# Designing a nanobody against mug51

The target is serine/threonine-protein kinase mug51 from Schizosaccharomyces pombe.

Target sequence: MPALLKINKKKNGQTKIDRLFSKRRKTSLAIEKNHSKASMCTGQSPLNIISYNVPPLIVLRNKTIRNSIEVLVEEMFRDIQMRQQTNVLVAQCPRMIVETQLIGLFQSNYTSVAEELEQSIRTGDIRRLYLNRSDKFCGESCLILRPEFDKLFTYYLCKFKDQEHIYTLIFKLHKLLIENPLPSYTSEELKFNWEERRLLISMGFLILAGTDSYGISLPNLGIFTHILRNSRNDLSNYLKKRPYREVIESSLYNRNVSVACKKKNEAFFGWKFRLCDAIGAGLVDSFMTTCGRAFRLTKKGLEMKF

Its site combines helices and loops, with nonpolar residues such as L89, F160, M203 and I223 alongside polar and charged ones such as K159, H226 and K264.

The binder is a 123-residue nanobody, starting from: EVQLVESGGGLVQPGGSLTLSCAASGFTFSYYYLAWYRQAPGKKRELVAGIYSGGDTVYMDSVKGRFTISRDNAKNSVYLQMNSLRAEDTAVYYCATDLGYSSSWYEGYFDLWGQGTLVTVSS

Co-folded model of the target and the binder:
Amino acid sequence: MPALLKINKKKNGQTKIDRLFSKRRKTSLAIEKNHSKASMCTGQSPLNIISYNVPPLIVLRNKTIRNSIEVLVEEMFRDIQMRQQTNVLVAQCPRMIVETQLIGLFQSNYTSVAEELEQSIRTGDIRRLYLNRSDKFCGESCLILRPEFDKLFTYYLCKFKDQEHIYTLIFKLHKLLIENPLPSYTSEELKFNWEERRLLISMGFLILAGTDSYGISLPNLGIFTHILRNSRNDLSNYLKKRPYREVIESSLYNRNVSVACKKKNEAFFGWKFRLCDAIGAGLVDSFMTTCGRAFRLTKKGLEMKF
Amino acid sequence: EVQLVESGGGLVQPGGSLTLSCAASGFTFSYYYLAWYRQAPGKKRELVAGIYSGGDTVYMDSVKGRFTISRDNAKNSVYLQMNSLRAEDTAVYYCATDLGYSSSWYEGYFDLWGQGTLVTVSS
């Protein structure tokens, strides 16, 4: 049984207010389940079968974190490309995952995964890329595999091949990152002067993460965060309208198809990938019901603005 | 035809207000981030304000609190509301976007530009 289905992170400790709220939640969800149960429990829609698959946690636990990320990236991007092949942002989107997806997928098991992840970053097999604070993903990061990372640098080298100064700067940066893979860098480790570092920051290759601490980024992370922002806003707005801000997972699958058809100019990752992110980012809580897994918007999810 | 067309420039007195508009055509406007740049005579072109596809904004320090960028995806348009205008705001103002979608305000990424609209602030 997949860990996402088994893991309900709710603590057993309750306050008196929590008990009263829980009682009302159960009544409302039970009423919703009875009224919506026939449509949700018959939710073997063709789109649930076709749209996407997140590999079960048990399969991912039998792989290295690098190989788990590879499978997740492949499945997520195959799914969105099949559903939205005419969307130019999907075609341009770098192939990566947001770390909140791993947190939401592995949940209580993430601590051991995180240790393995740090080892893979130090070998250069995986790169952690920092999101720009101006896009309101502060404190979040993305994970990219080495081949896609190198491909993106090749793209920018080609883009600036006729601008010698810029080309040389990007080339030197890429070579440094390949030869000395670190989670973050000091100015001494980067070996660029201040003007070069300022230019790399303005171009989106570096982000200042603290006092003399530089994180690595990429200019086209904005494509990924755009799609992610759409996914988070859509989920939050939908759940805000539901009784007790709760929904059965299969109901989301039906809505996802309807939304995608009506908003053909917007890109959305598949629901299972969006839900992993939402859990890991603390935007929803998950729990099991008789009609399957359900989700409830958290206070953070209710108050978020992307 | 893929293009950006600015309008709304003109002569205004110091302390006055002006609204610039940028109309987009020939591409899916809602996907892209857009910026207003300006170029004063003899000076390098500089970022004034930018707006992400999701609506988040950035501003240069000297215009923060005086200028407001906004977008209307239904009308395929971006606006720059300029208040408390000063003589140093005199420039040709350009609307621009990056069709390659690098999501950076580095000027070298912007490949689609409007023709510009002149704003003159003088007493």

Numbering is sequential along each chain and follows no antibody scheme. All structures and binding outcomes here are computed rather than measured. Each design adds mutations to the template, the best binder so far.

## Design 1: Y to N at position 31, S to M at position 102

Would these mutations compromise the binder's hold?

Result: Yes, the predicted hold weakens, so the template stays. In CDR1, binder Y31 lies against target N87, V88, L89 and N265, hydrogen bonding to N87 and the N265 backbone. In CDR3, binder S102 touches target P219. Asparagine may be too small to replace the ring, but the variant has no reliable structure, and either mutation could be responsible.

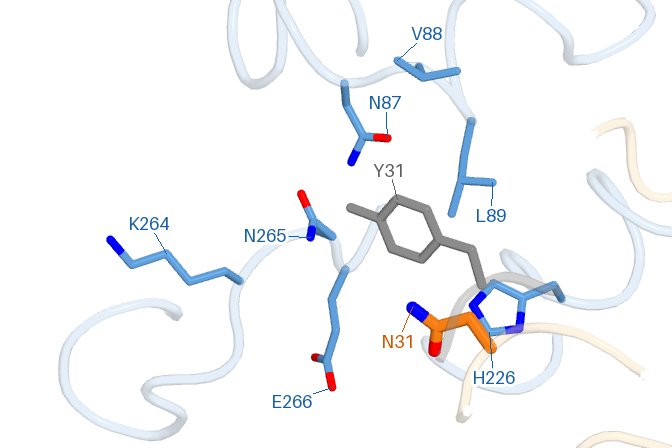
Y to N at position 31 near target N87, V88, L89 and N265, with the old side chain gray, the new orange and target residues blue. The close-ups each come from a single predicted structure, whose polar contacts are dashed; a bond that most other predictions lack is treated as absent in the text.

## Design 2: Y to Q at position 31, G to Y at position 100

Is the binder improved by this pair?

Result: It appears not; predicted binding worsens, and the template stays. The binder again gives up its Y31 ring, while G100, which only grazes target Q92, becomes bulky. Lost packing or lost glycine flexibility could matter, though the variant cannot be placed with confidence.

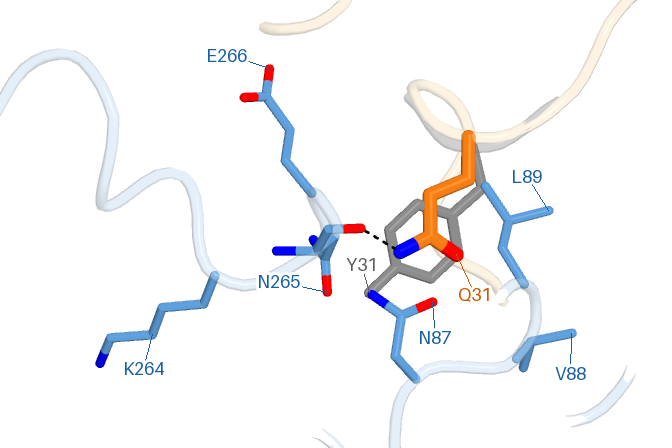
Y to Q at position 31, with target N87, V88, L89 and N265.

## Design 3: Y to T at position 52, S to Y at position 53

Are these CDR2 mutations an upgrade over the template?

Result: Yes, a large predicted upgrade, and this becomes the template. Binder S53 only hydrogen bonds to target H226, whereas Y53 packs against target L89, I223 and H226 and hydrogen bonds to the G222 and I223 backbone. Binder position 52 makes no lasting contact either way.

The pose shifts: binder D56 gains a salt bridge to target R133, binder Y101 reaches target Q92, and binder Y31 loses its contacts with target N87 and its hydrogen bond to N265. A ring covering nonpolar surface plausibly explains the gain, although the mutations are not tested separately.

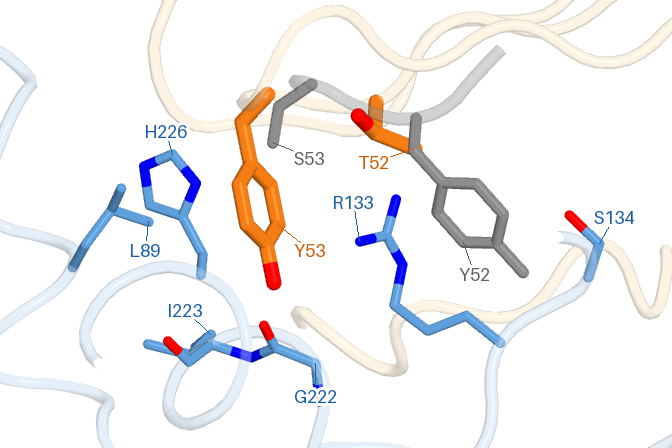
Y to T at position 52 and S to Y at position 53, with target L89, G222, I223 and H226.

## Design 4: L to R at position 99, L to Y at position 112

Is this variant a gain or a loss for binding?

Result: A large predicted loss, so the template stays. Neither leucine steadily contacts the target, nor does binder Y112, and R99 only brushes target Q92. Binder S103 gains hydrogen bonds to the target backbone at L218 and P219, while binder S102 loses its bond to target Y156. These contacts hardly explain the loss; the leucines may support the shape of CDR3.

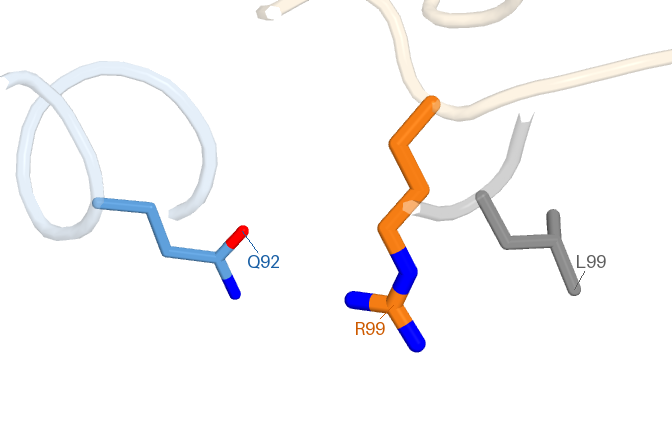
L to R at position 99, with target Q92.

## Design 5: Y to D at position 33, W to F at position 105

Were the binder to carry these mutations, how would it fare?

Result: It is predicted to bind far worse than the template, which stays. Binder Y33 has no stable target contact, and W105 only skims target S134. With no dependable pose for the variant, contacts leave the loss unexplained.

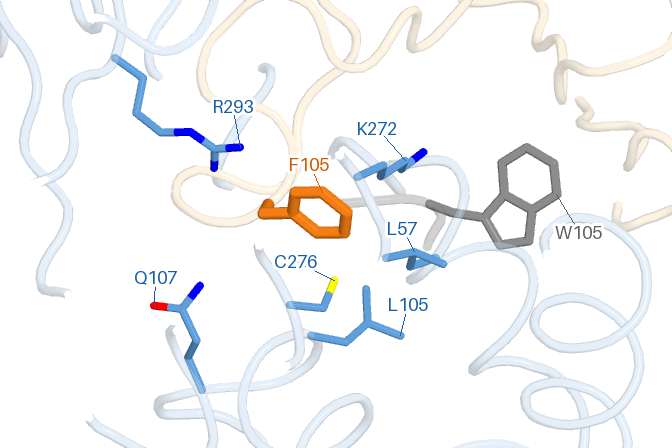
W to F at position 105, with the old binder overlaid on the new pose, near target L57, L105 and Q107.

## Design 6: T to E at position 28, S to D at position 103, S to H at position 104

Which binds more strongly, this variant or the template?

Result: The variant is predicted stronger and becomes the template. Binder T28 has no steady partner, but E28 rests against target K264 and forms a salt bridge. Binder D103 turns a glancing contact into packing on target G222 and a hydrogen bond to the I223 backbone. Binder H104 keeps serine's bond to the target S202 backbone and adds packing on M203 and G204.

Elsewhere, binder S102 settles against target Y156, and binder D56 loses its bridge to target R133. Charge pairing and a closer CDR3 fit may both help, but no mutation can take sole credit.

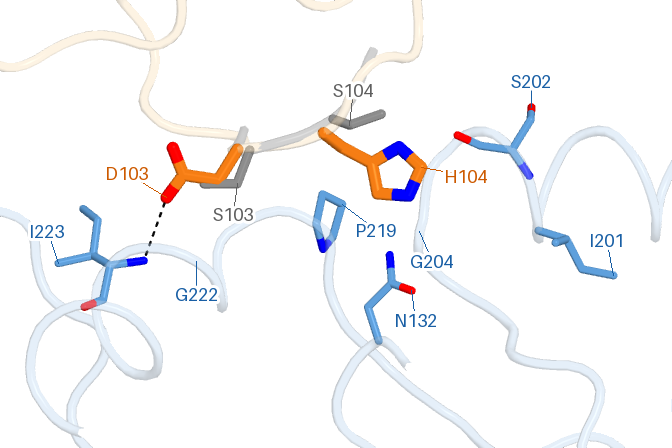
S to D at position 103 and S to H at position 104, with target S202, G204, G222 and I223.

## Design 7: E to T at position 28, Y to D at position 33, H to S at position 104

Would this combination compromise the hold?

Result: Yes, the predicted hold is far weaker, and the template stays. The reversions remove side chains that meet target K264, M203 and G204, and no trustworthy pose emerges. Binder D33 also appears in design 5, suggesting that aspartate suits this position poorly, though neither design isolates it.

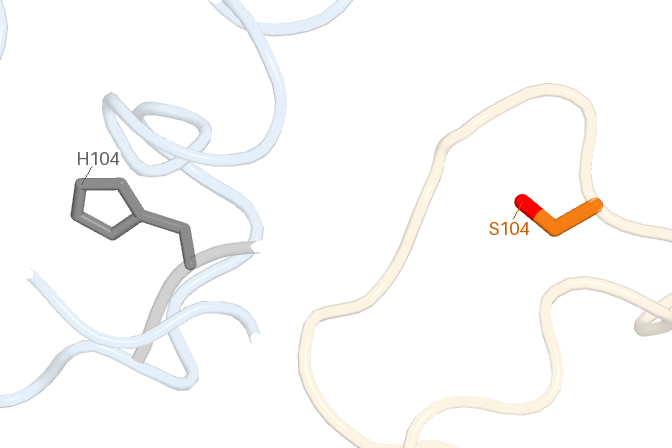
H to S at position 104, with the old binder overlaid on the new pose and no target residue close enough to draw.

## Design 8: T to H at position 52

Does this mutation improve the binder?

Result: It appears not; predicted binding hardly changes, and the template keeps T52. Unlike threonine, binder H52 leans on target H226. Binder Y31 gains a hydrogen bond to the target T86 backbone, while binder Y53 loses its bond to target I223. These changes may cancel.

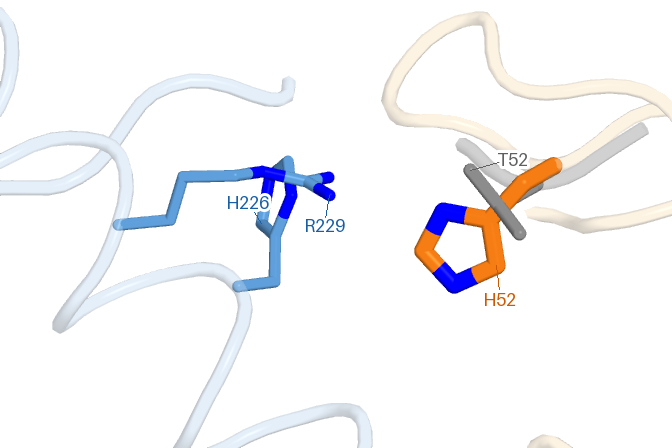
T to H at position 52, with target H226 and R229.

## Design 9: S to M at position 102, Y to R at position 106, D to I at position 111

Is this CDR3 variant an upgrade?

Result: No, it is a large predicted downgrade, so the template stays. Binder S102 hydrogen bonds to target Y156, binder Y106 covers target F160, L199 and M203, and binder D111 forms a salt bridge with target K159. The variant cannot be reliably positioned. Removing polar partners and bringing charge to a nonpolar patch could each contribute.

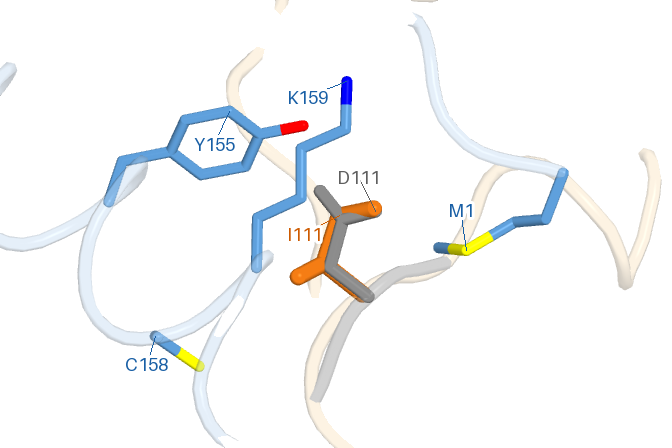
D to I at position 111, with the old binder overlaid on the new pose, near target Y155, C158 and K159.

## Design 10: H to T at position 104

Is this mutation a gain or a loss?

Result: Seemingly neither; the prediction is a wash, and the template keeps H104. Binder T104 touches target P219 in place of S202, M203 and G204. Binder Y33 gains a hydrogen bond to target R133, while binder Y31 and Y106 lose packing on target L89 and F160, respectively. Histidine's particular contacts seem replaceable.

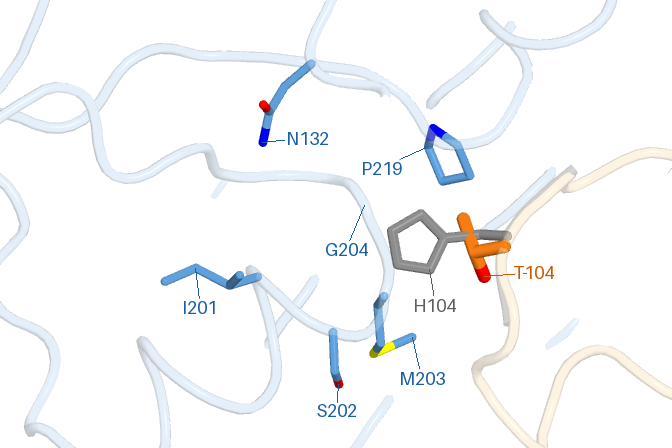
H to T at position 104, with target S202, M203, G204 and P219.

## Design 11: S to R at position 30, T to H at position 52

How would a binder carrying this pair fare?

Result: It is expected to bind worse than the template, which stays. Binder S30 grazes target K264 and N265, whereas R30 hydrogen bonds to the target K263 backbone. Binder H52 scarcely meets target H226, and binder Y106 gains contact with target L4. Target K264 loses its salt bridge to binder E28 and its packing with Y31, and binder Y53 loses its bond to target I223. Arginine may unsettle CDR1 near the lysines, but these contacts do not establish the cause.

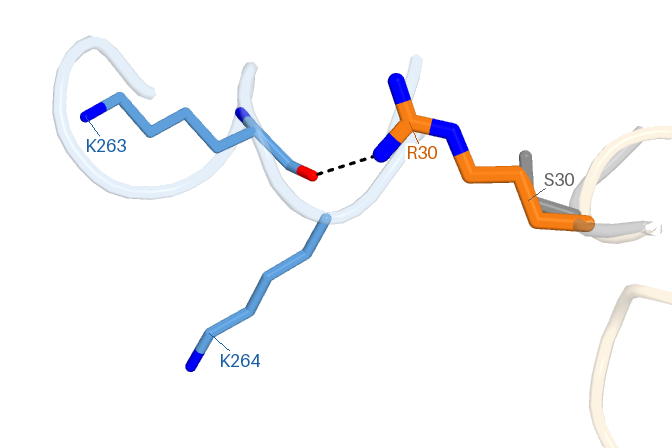
S to R at position 30, with target K263 and K264.

## Design 12: Y to M at position 33, Y to F at position 101

Ranked against the template, does this variant bind more strongly?

Result: It is predicted slightly stronger and becomes the template. Binder position 33 has no steady contact before or after. Binder F101 sits against target V88, L89, Q92 and I223, just as tyrosine does. Dropping the hydroxyl may suit this mostly nonpolar patch, but the unchanged contacts do not reveal which mutation helps.

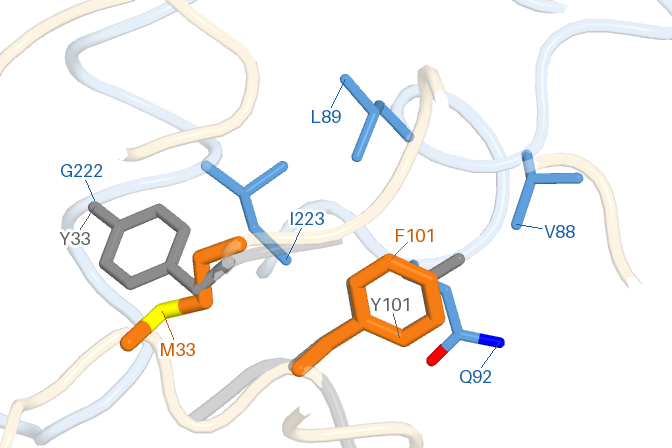
Y to M at position 33 and Y to F at position 101, with target V88, L89, Q92 and I223.

## Design 13: S to R at position 30, L to M at position 34, T to H at position 52

Would these mutations compromise the hold?

Result: Unlikely; the predicted hold is about the same, and the template stays. None of the new side chains steadily engages the target, and target K264 loses its contacts with binder E28 and Y31. The salt bridge disappears here without clear cost, so its loss is an incomplete explanation for design 11. Binder M34 or the newer template may make the difference.

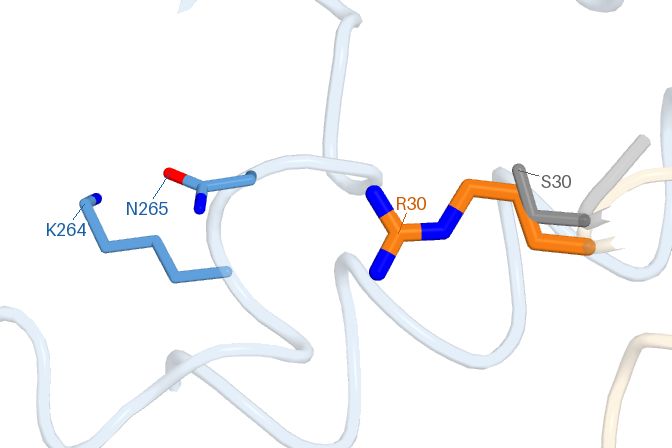
S to R at position 30, with target K264 and N265.

## Design 14: Y to M at position 53

Is the binder improved by this mutation?

Result: It appears not; predicted binding is far worse, and the template keeps Y53. Binder M53 touches target I223 and H226 but loses packing on L89 and the hydrogen bonds to I223 and N265. Binder E28 and Y31 also part from target K264 and N265, respectively. New contacts from binder S30, G54 and D56 to target K264, R229 and R133 apparently do not compensate. Since design 8 loses the I223 hydrogen bond harmlessly, the rigid ring's fit probably matters more than that bond.

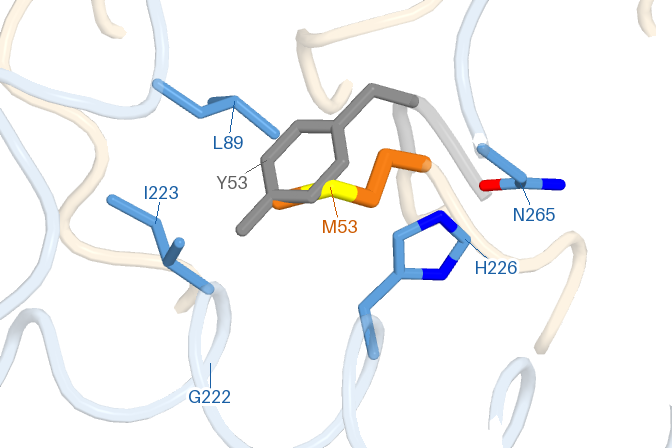
Y to M at position 53, with target L89, I223, H226 and N265.

## The final binder

Design 12 is the best overall, with a confidently modelled interface and far better predicted binding than the start. It carries the mutations of designs 3, 6 and 12.

Final sequence: EVQLVESGGGLVQPGGSLTLSCAASGFEFSYYMLAWYRQAPGKKRELVAGITYGGDTVYMDSVKGRFTISRDNAKNSVYLQMNSLRAEDTAVYYCATDLGFSDHWYEGYFDLWGQGTLVTVSS

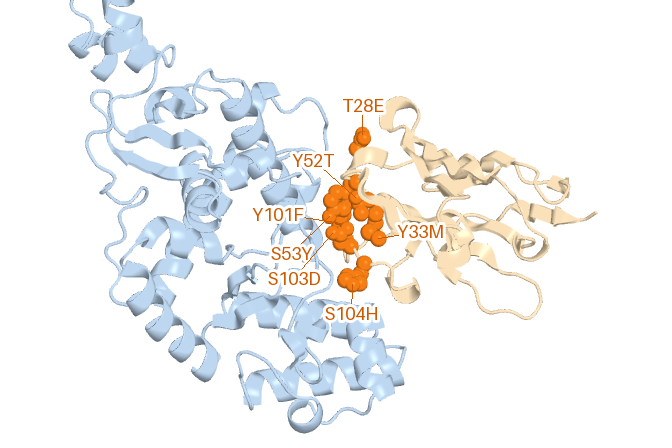
The final complex, with the target pale blue, the binder pale orange and side chains that differ from the start as orange spheres.

## What mug51 wants from a binder

The predictions favor aromatic side chains on the site's nonpolar patches. The clearest case is binder Y53, against target L89 and H226. Binder Y31 and F101 cover target V88 and L89, while binder Y106 and the untested Y109 cover target F160 and M203.

Around these rings, the favored design has small polar residues, S102 and D103, hydrogen bonding to target Y156 and the I223 backbone. Its acidic E28, D56 and D111 pair with target K264, R229 and K159, though the E28 bridge seems dispensable. Binder positions 52 and 104 each accept threonine or histidine.

The predictions disfavor methionine at binder position 53. Less certainly, because the mutations come in groups, they disfavor amides at 31, aspartate at 33, replacing L99 and L112 together, and changing S102, Y106 and D111 together.